A minibinder against ribosome-binding factor A

A tryptophan in a loop is the most distinctive residue of this site on ribosome-binding factor A from Pseudomonadota. The site also takes in strands bearing acidic side chains and a helix with a hydrophobic face. All structures and binding effects described here are computed predictions, with no laboratory measurement behind them.

Target: MKKSANRATRMADQIQKDIMAILRAKVKDPRISWVTVNDVEVTNDYSLAKIYYSVLQTEQRDGIAKALESAKGFIRSELSKGLTTYTVPQLKFIFDESLERGSHILSLISKVADEYGEESETENKDVDEKNSQ

Starting binder: SRELKQAMLRILRRFYRRAANHNSDLKVQYAETGGKDPAGKAKIAETGQLMVDTAKAIRKVERLP

The predicted pose of the binder on its target:
């Protein structure tokens, strides 16, 4: 029992807290409009932060990706101000494909859950034997 | 199996967290437009509904034996 939450998780949480303010207030690229950061994952060696983002309009995706890459060094420098470690991860911006397919993912999982429940119900059902009395 | 139930919950909880963060960030940016961007408003509603549906799915899976 050496840990409740690891340092990588705490670093990811701090980046999650700080990054939207940096994107909105400090990055001056007009292509960065309506970008949201949905999730941050930090590798166990603290070398890489995967930053999952979404855009408002799909046709803006390529321009926004280029804007984020162009601002990456500046964003990393700003994020480092909130980190308490000597290690500042490199940033990787990843378009969040999962939210684009959200309703399909929920439909598939609901179907699997229904099949799982049916299996459990048939296993539990006893003989409905009628005793004349 | 128990492993399948836990895998479904991990996927659903991660998805809920991402949808919630997206919805929250959209609301902040929408407020900065003075509440006047119809595409932003529509996306907030869409992600809000996604959160509701995901929460229902989580509860459904949690009740499985």

The binder has 65 residues and two helices. Helix 1 runs from the target's V112 and I109, past the acidic D39 and E41, to that tryptophan, W34. Helix 2 returns past the target's L56 and L106, leaving the tail against its Y116. Each step makes one mutation in the parent sequence, meaning the best design so far, and only a predicted improvement is carried forward.

Step 1. K43Y replaces a helix 2 lysine that lies against the target's L56. Set against the parent sequence for predicted binding, the advantage goes to the parent. Tyrosine still meets L56, but the binder's A39 no longer does, and its R18 loses a salt bridge to the target's D96. The rigid ring may shift how the binder sits.

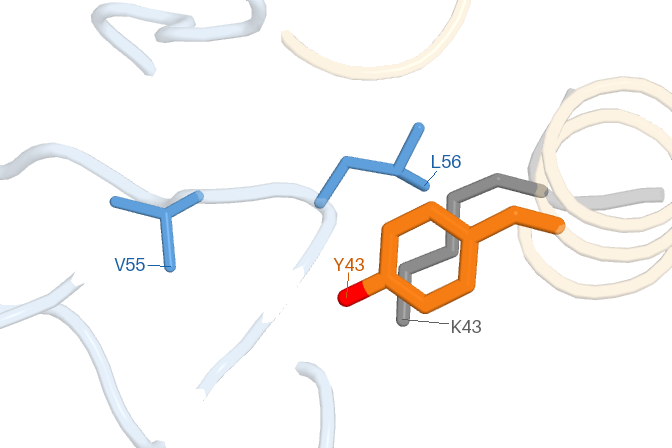
K43Y beside the target's V55 and L56, with the old side chain gray, the new one orange and target residues blue. Each close-up shows one of several predicted models, with close polar atoms joined by dashes; the text follows the consensus of the predictions, so the two can differ.

Step 2. D37I changes an aspartate in the loop between the helices, which touches and hydrogen-bonds to the target's W34. Predicted affinity is retained, so the parent sequence stands. Isoleucine keeps the contact without the bond, while the binder's L4 and K5 pick up the target's Y116. That hydrogen bond appears dispensable.

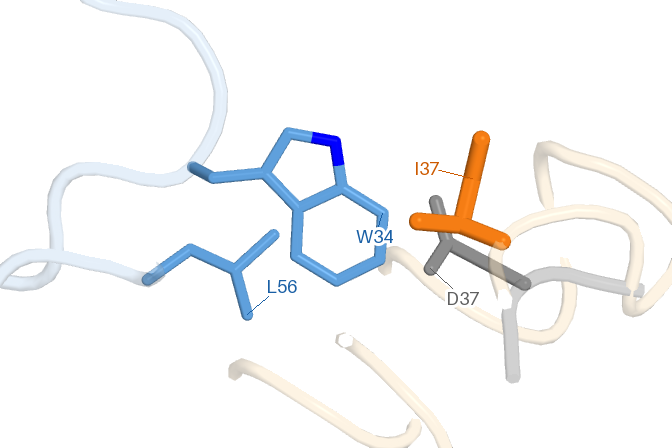
D37I with the target's W34 and L56.

Step 3. S1W puts tryptophan at the binder's N-terminus, where serine only grazes the target's Y116. As far as binding goes, the mutation is predicted to be detrimental. The indole does settle against Y116, so the contacts alone do not explain the loss.

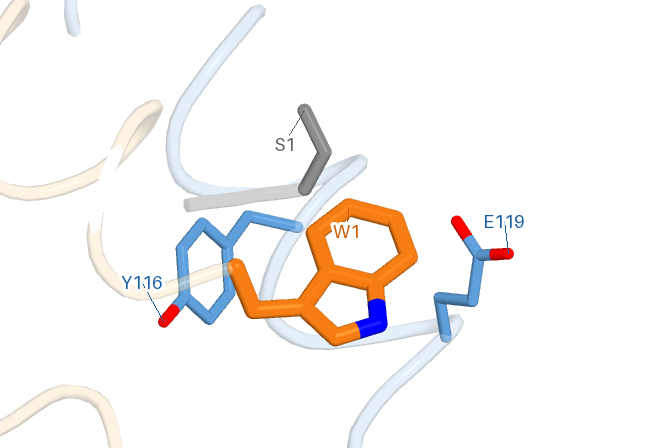
S1W near the target's Y116 and E119.

Step 4. P65I alters the other terminus, where proline rests on the target's S120 and hydrogen-bonds through its backbone to Y116. For modelled binding, the mutation is neutral. Isoleucine merely brushes Y116, and the binder's L4 and M8 lose touch with the target's V112 and A113, respectively. The last residue probably contributes little.

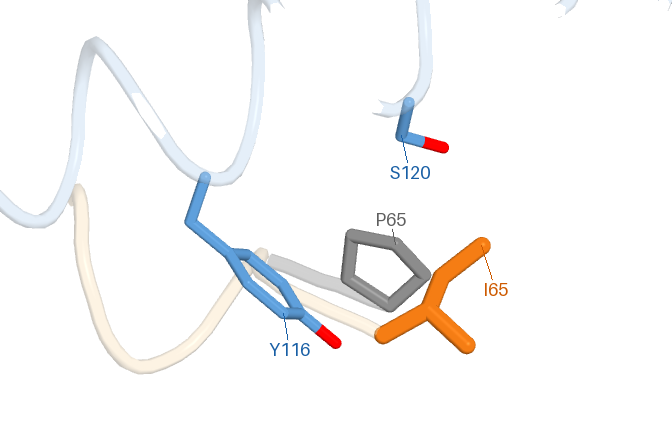
P65I alongside the target's Y116 and S120.

Step 5. H22V replaces a histidine in the middle of helix 1 that contacts the target's T36, S54 and L99. With this mutation, the complex is expected to form less readily. Valine keeps T36 and L99 and adds N38, but misses S54. A short, branched side chain with no polar group seems poorly suited to this hydroxyl-bearing patch of strand.

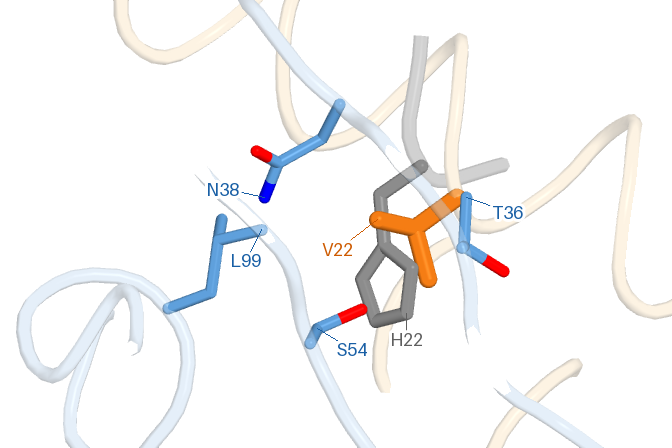
H22V among the target's T36, N38, S54 and L99.

Step 6. R14Y removes a helix 1 arginine at the very fringe of the target's D39 and E41. For this variant, computed binding strength shrinks. Tyrosine finds no lasting contact with the target. Since charges attract at a distance, the arginine may help beside the acidic patch even without a steady salt bridge.

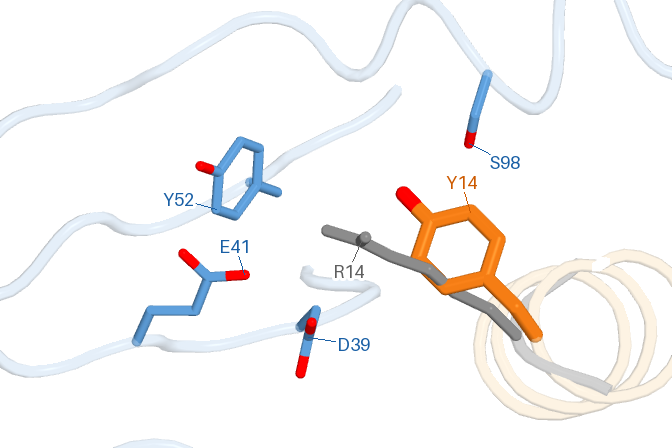
R14Y with the target's D39, E41, Y52 and S98.

Step 7. Q29L changes a glutamine late in helix 1 that leans on the target's W34 and hydrogen-bonds to the backbone of W34 and V35. In predicted binding, the advantage goes to the variant, which becomes the parent sequence. Leucine gives up those bonds but touches the target's M20 and R24 as well as W34. The binder's T33 now meets W34 too, and its H22 trades contact with the target's S54 for a hydrogen bond to N38. Burying nonpolar surface here probably repays more than the glutamine's bonds, which must compete with water.

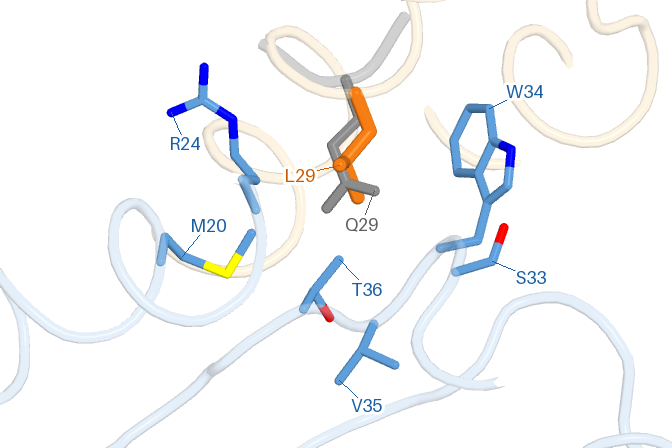
Q29L amid the target's M20, R24, W34 and V35.

Step 8. R18T shortens a helix 1 arginine that lies along the target's N38 and D39 and forms salt bridges with D39 and E41. Predicted affinity is diminished relative to the parent sequence. Threonine contacts only the target's L99. The likely cost is the lost charge pairing, which calls for a long, basic side chain.

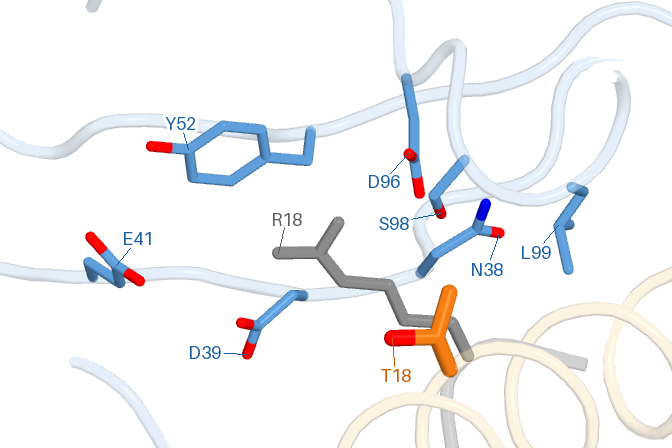
R18T with the target's N38, D39, E41 and L99.

Step 9. L26F enlarges a helix 1 leucine seated against the target's W34 and T36. As far as predicted binding goes, the mutation is severely detrimental. The binder can no longer be placed on the target with confidence, so there are no new contacts to trust. A plausible reading is that the space fits leucine closely and cannot take a phenyl ring.

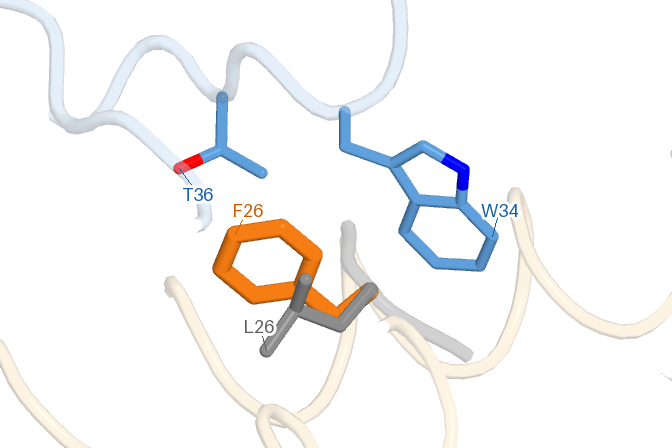
L26F with the target's W34 and T36.

Step 10. F15S exchanges a helix 1 phenylalanine that covers the target's L99 and G102. For binding, the mutation is predicted to be detrimental. Serine holds no stable contact, and farther along the binder D25, L29 and D37 each lose an interaction. Glycine leaves a hollow on a helix surface, which the ring presumably fills and serine cannot.

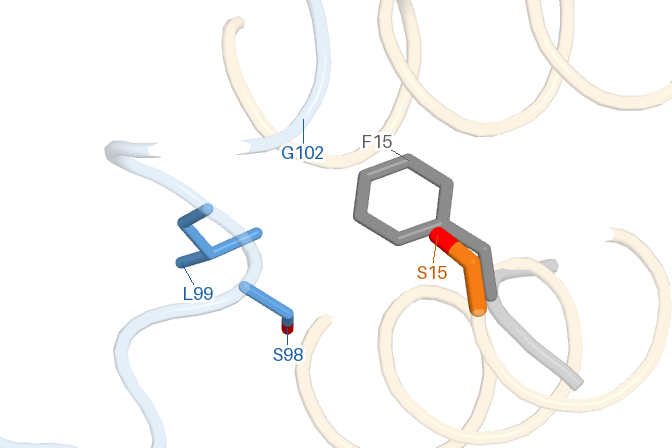
F15S opposite the target's S98, L99 and G102.

Step 11. T33I swaps the threonine at the end of helix 1, which touches the target's W34. If the binder takes this mutation, the complex is predicted to form less readily. Isoleucine still touches W34, while the binder's D37 loses its hydrogen bond to that residue. Step 2 suggests the bond is expendable, so the cause remains unclear.

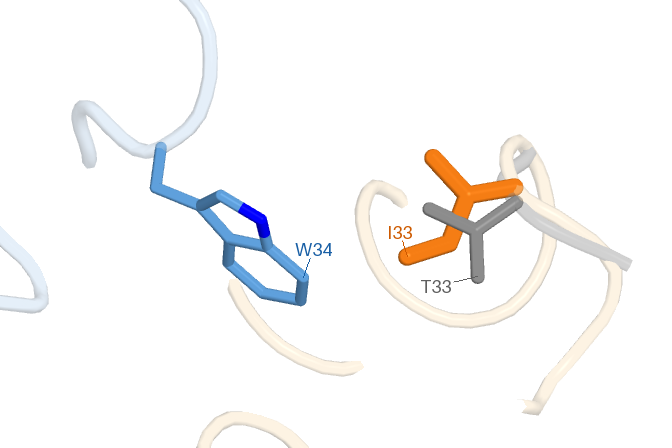
T33I next to the target's W34.

Step 12. H22R returns to the histidine that now hydrogen-bonds to the target's T36 and N38 and contacts L99. Modelled binding strength grows, and the mutation joins Q29L in the parent sequence. Arginine keeps the T36 bond and the L99 contact, reaches S54, and hydrogen-bonds to the target's backbone at W34 and V55. Elsewhere, the binder's K5 and F15 gain contacts and its D37 loses the bond to W34. Taken with the valine result, this suggests that the position rewards reach and hydrogen-bond donors.

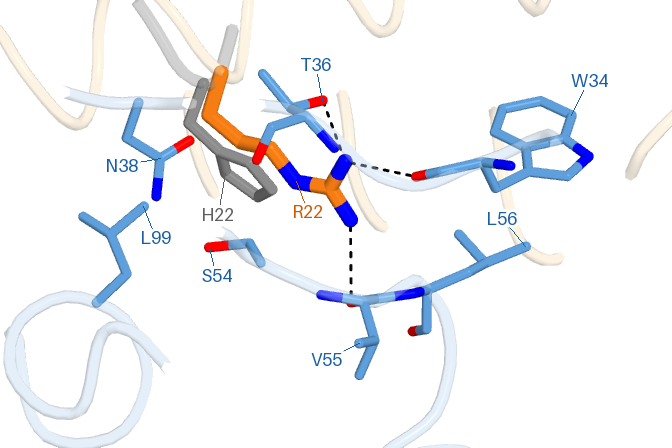
H22R among the target's W34, T36, S54, V55 and L99.

Step 13. D37N removes the charge from the binder's loop aspartate, which at this point simply rests against the target's W34. Against the parent sequence, predicted binding is a tie. Asparagine makes the same contact. With isoleucine also tolerated earlier, neither charge nor polarity seems important here.

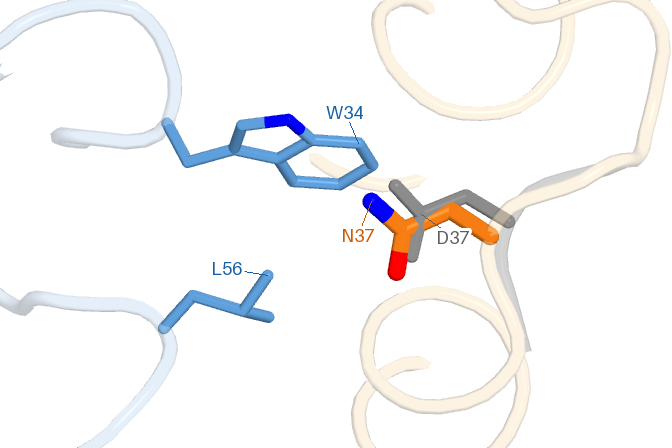
D37N beside the target's W34 and L56.

Step 14. K60H replaces a helix 2 lysine that hydrogen-bonds to the target's S110 and pairs with its D114. Computed affinity is retained. Histidine only skims the target's A113 and D114, and the binder's K5 slips off Y116. The lysine's polar links may be worth little because water can satisfy the same groups.

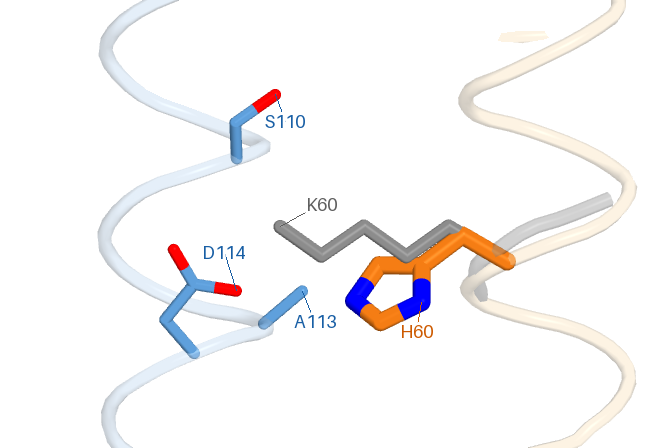
K60H near the target's S110, A113 and D114.

Step 15. R17K substitutes one basic residue for another in helix 1, where arginine forms a salt bridge with the target's D39. As far as binding goes, the prediction is neutral. Lysine bridges to the target's D13 as well as D39, while the binder's K5 again loses Y116. Either positive side chain appears to serve.

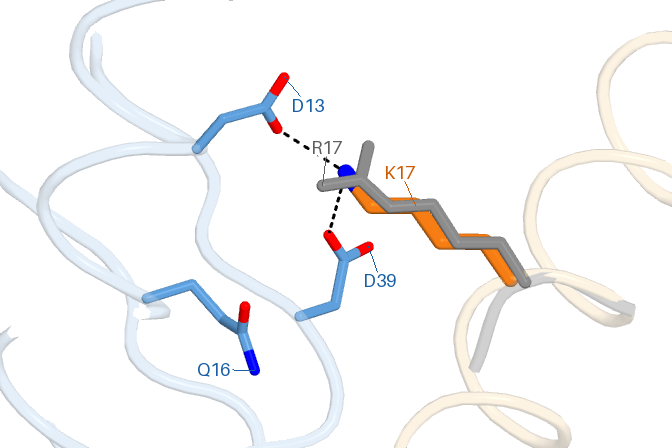
R17K with the target's D13, Q16 and D39.

Step 16. T33H revisits the helix 1 threonine lying against the target's W34. For predicted binding, the mutation is beneficial, and it enters the parent sequence. Histidine touches the same residue, so no new partner accounts for the gain. Its flat ring may meet the indole better than the branched side chains of threonine and isoleucine do.

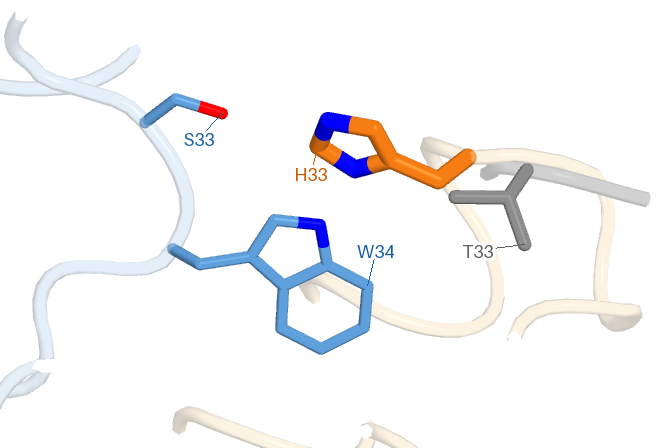
T33H beside the target's S33 and W34.

Step 17. D25F replaces a helix 1 aspartate that contacts the target's M20 and T36 and hydrogen-bonds to the backbone of V37. The complex is expected to form about as readily, so aspartate stays. Phenylalanine lies across all three residues; the binder's H33 gains the target's S33, while its V28 loses R24. Added nonpolar contact may roughly offset the lost bond.

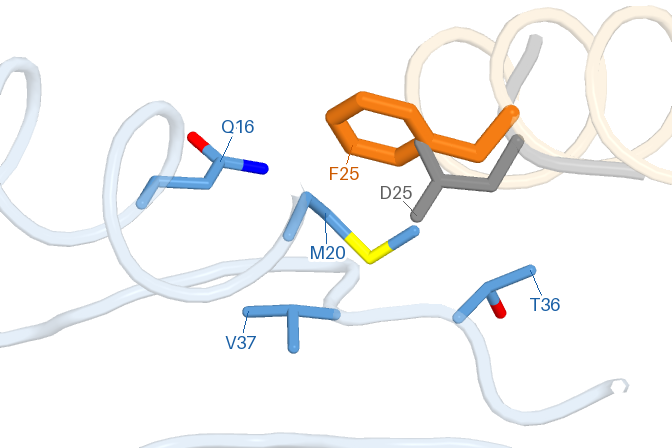
D25F with the target's Q16, M20, T36 and V37.

The best design overall carries H22R + Q29L + T33H. It is predicted to bind far better than the start, and its interface is modelled with confidence.

Final binder: SRELKQAMLRILRRFYRRAANRNSDLKVLYAEHGGKDPAGKAKIAETGQLMVDTAKAIRKVERLP

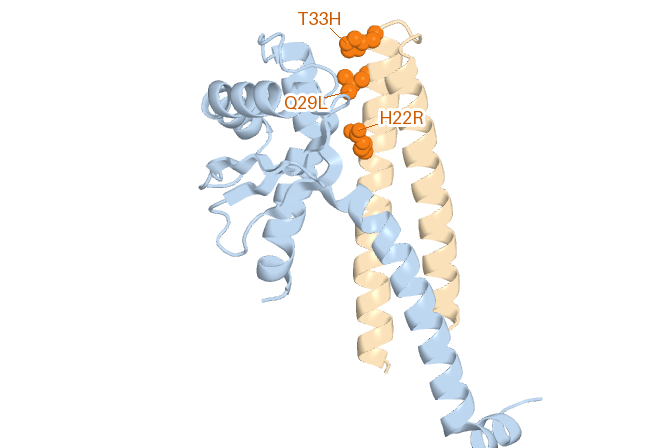
The whole final complex, with the target pale blue, the binder pale orange and the side chains that differ from the start as orange spheres.

The predictions favor a binder that does most of its work through helix 1. Around the target's W34, they prefer leucine at binder positions 26 and 29 and histidine at 33. Position 22 does best with arginine, a long donor that reaches the target's T36 and nearby backbone. Facing the target's D39 and E41, positive charge is favored: arginine at binder positions 14 and 18, and arginine or lysine at 17. The binder's F15 supplies a large hydrophobic group over the target's G102. Its M8, I11 and L12 continue that face along the target's I109, though no step tests them.

Binder positions 25, 37, 60 and 65 tolerate the replacements tried, even when a hydrogen bond or salt bridge is lost. The predictions argue against short side chains at 15, 18 and 22, isoleucine at 33, tryptophan at 1, tyrosine at 14 or 43, and above all phenylalanine at 26.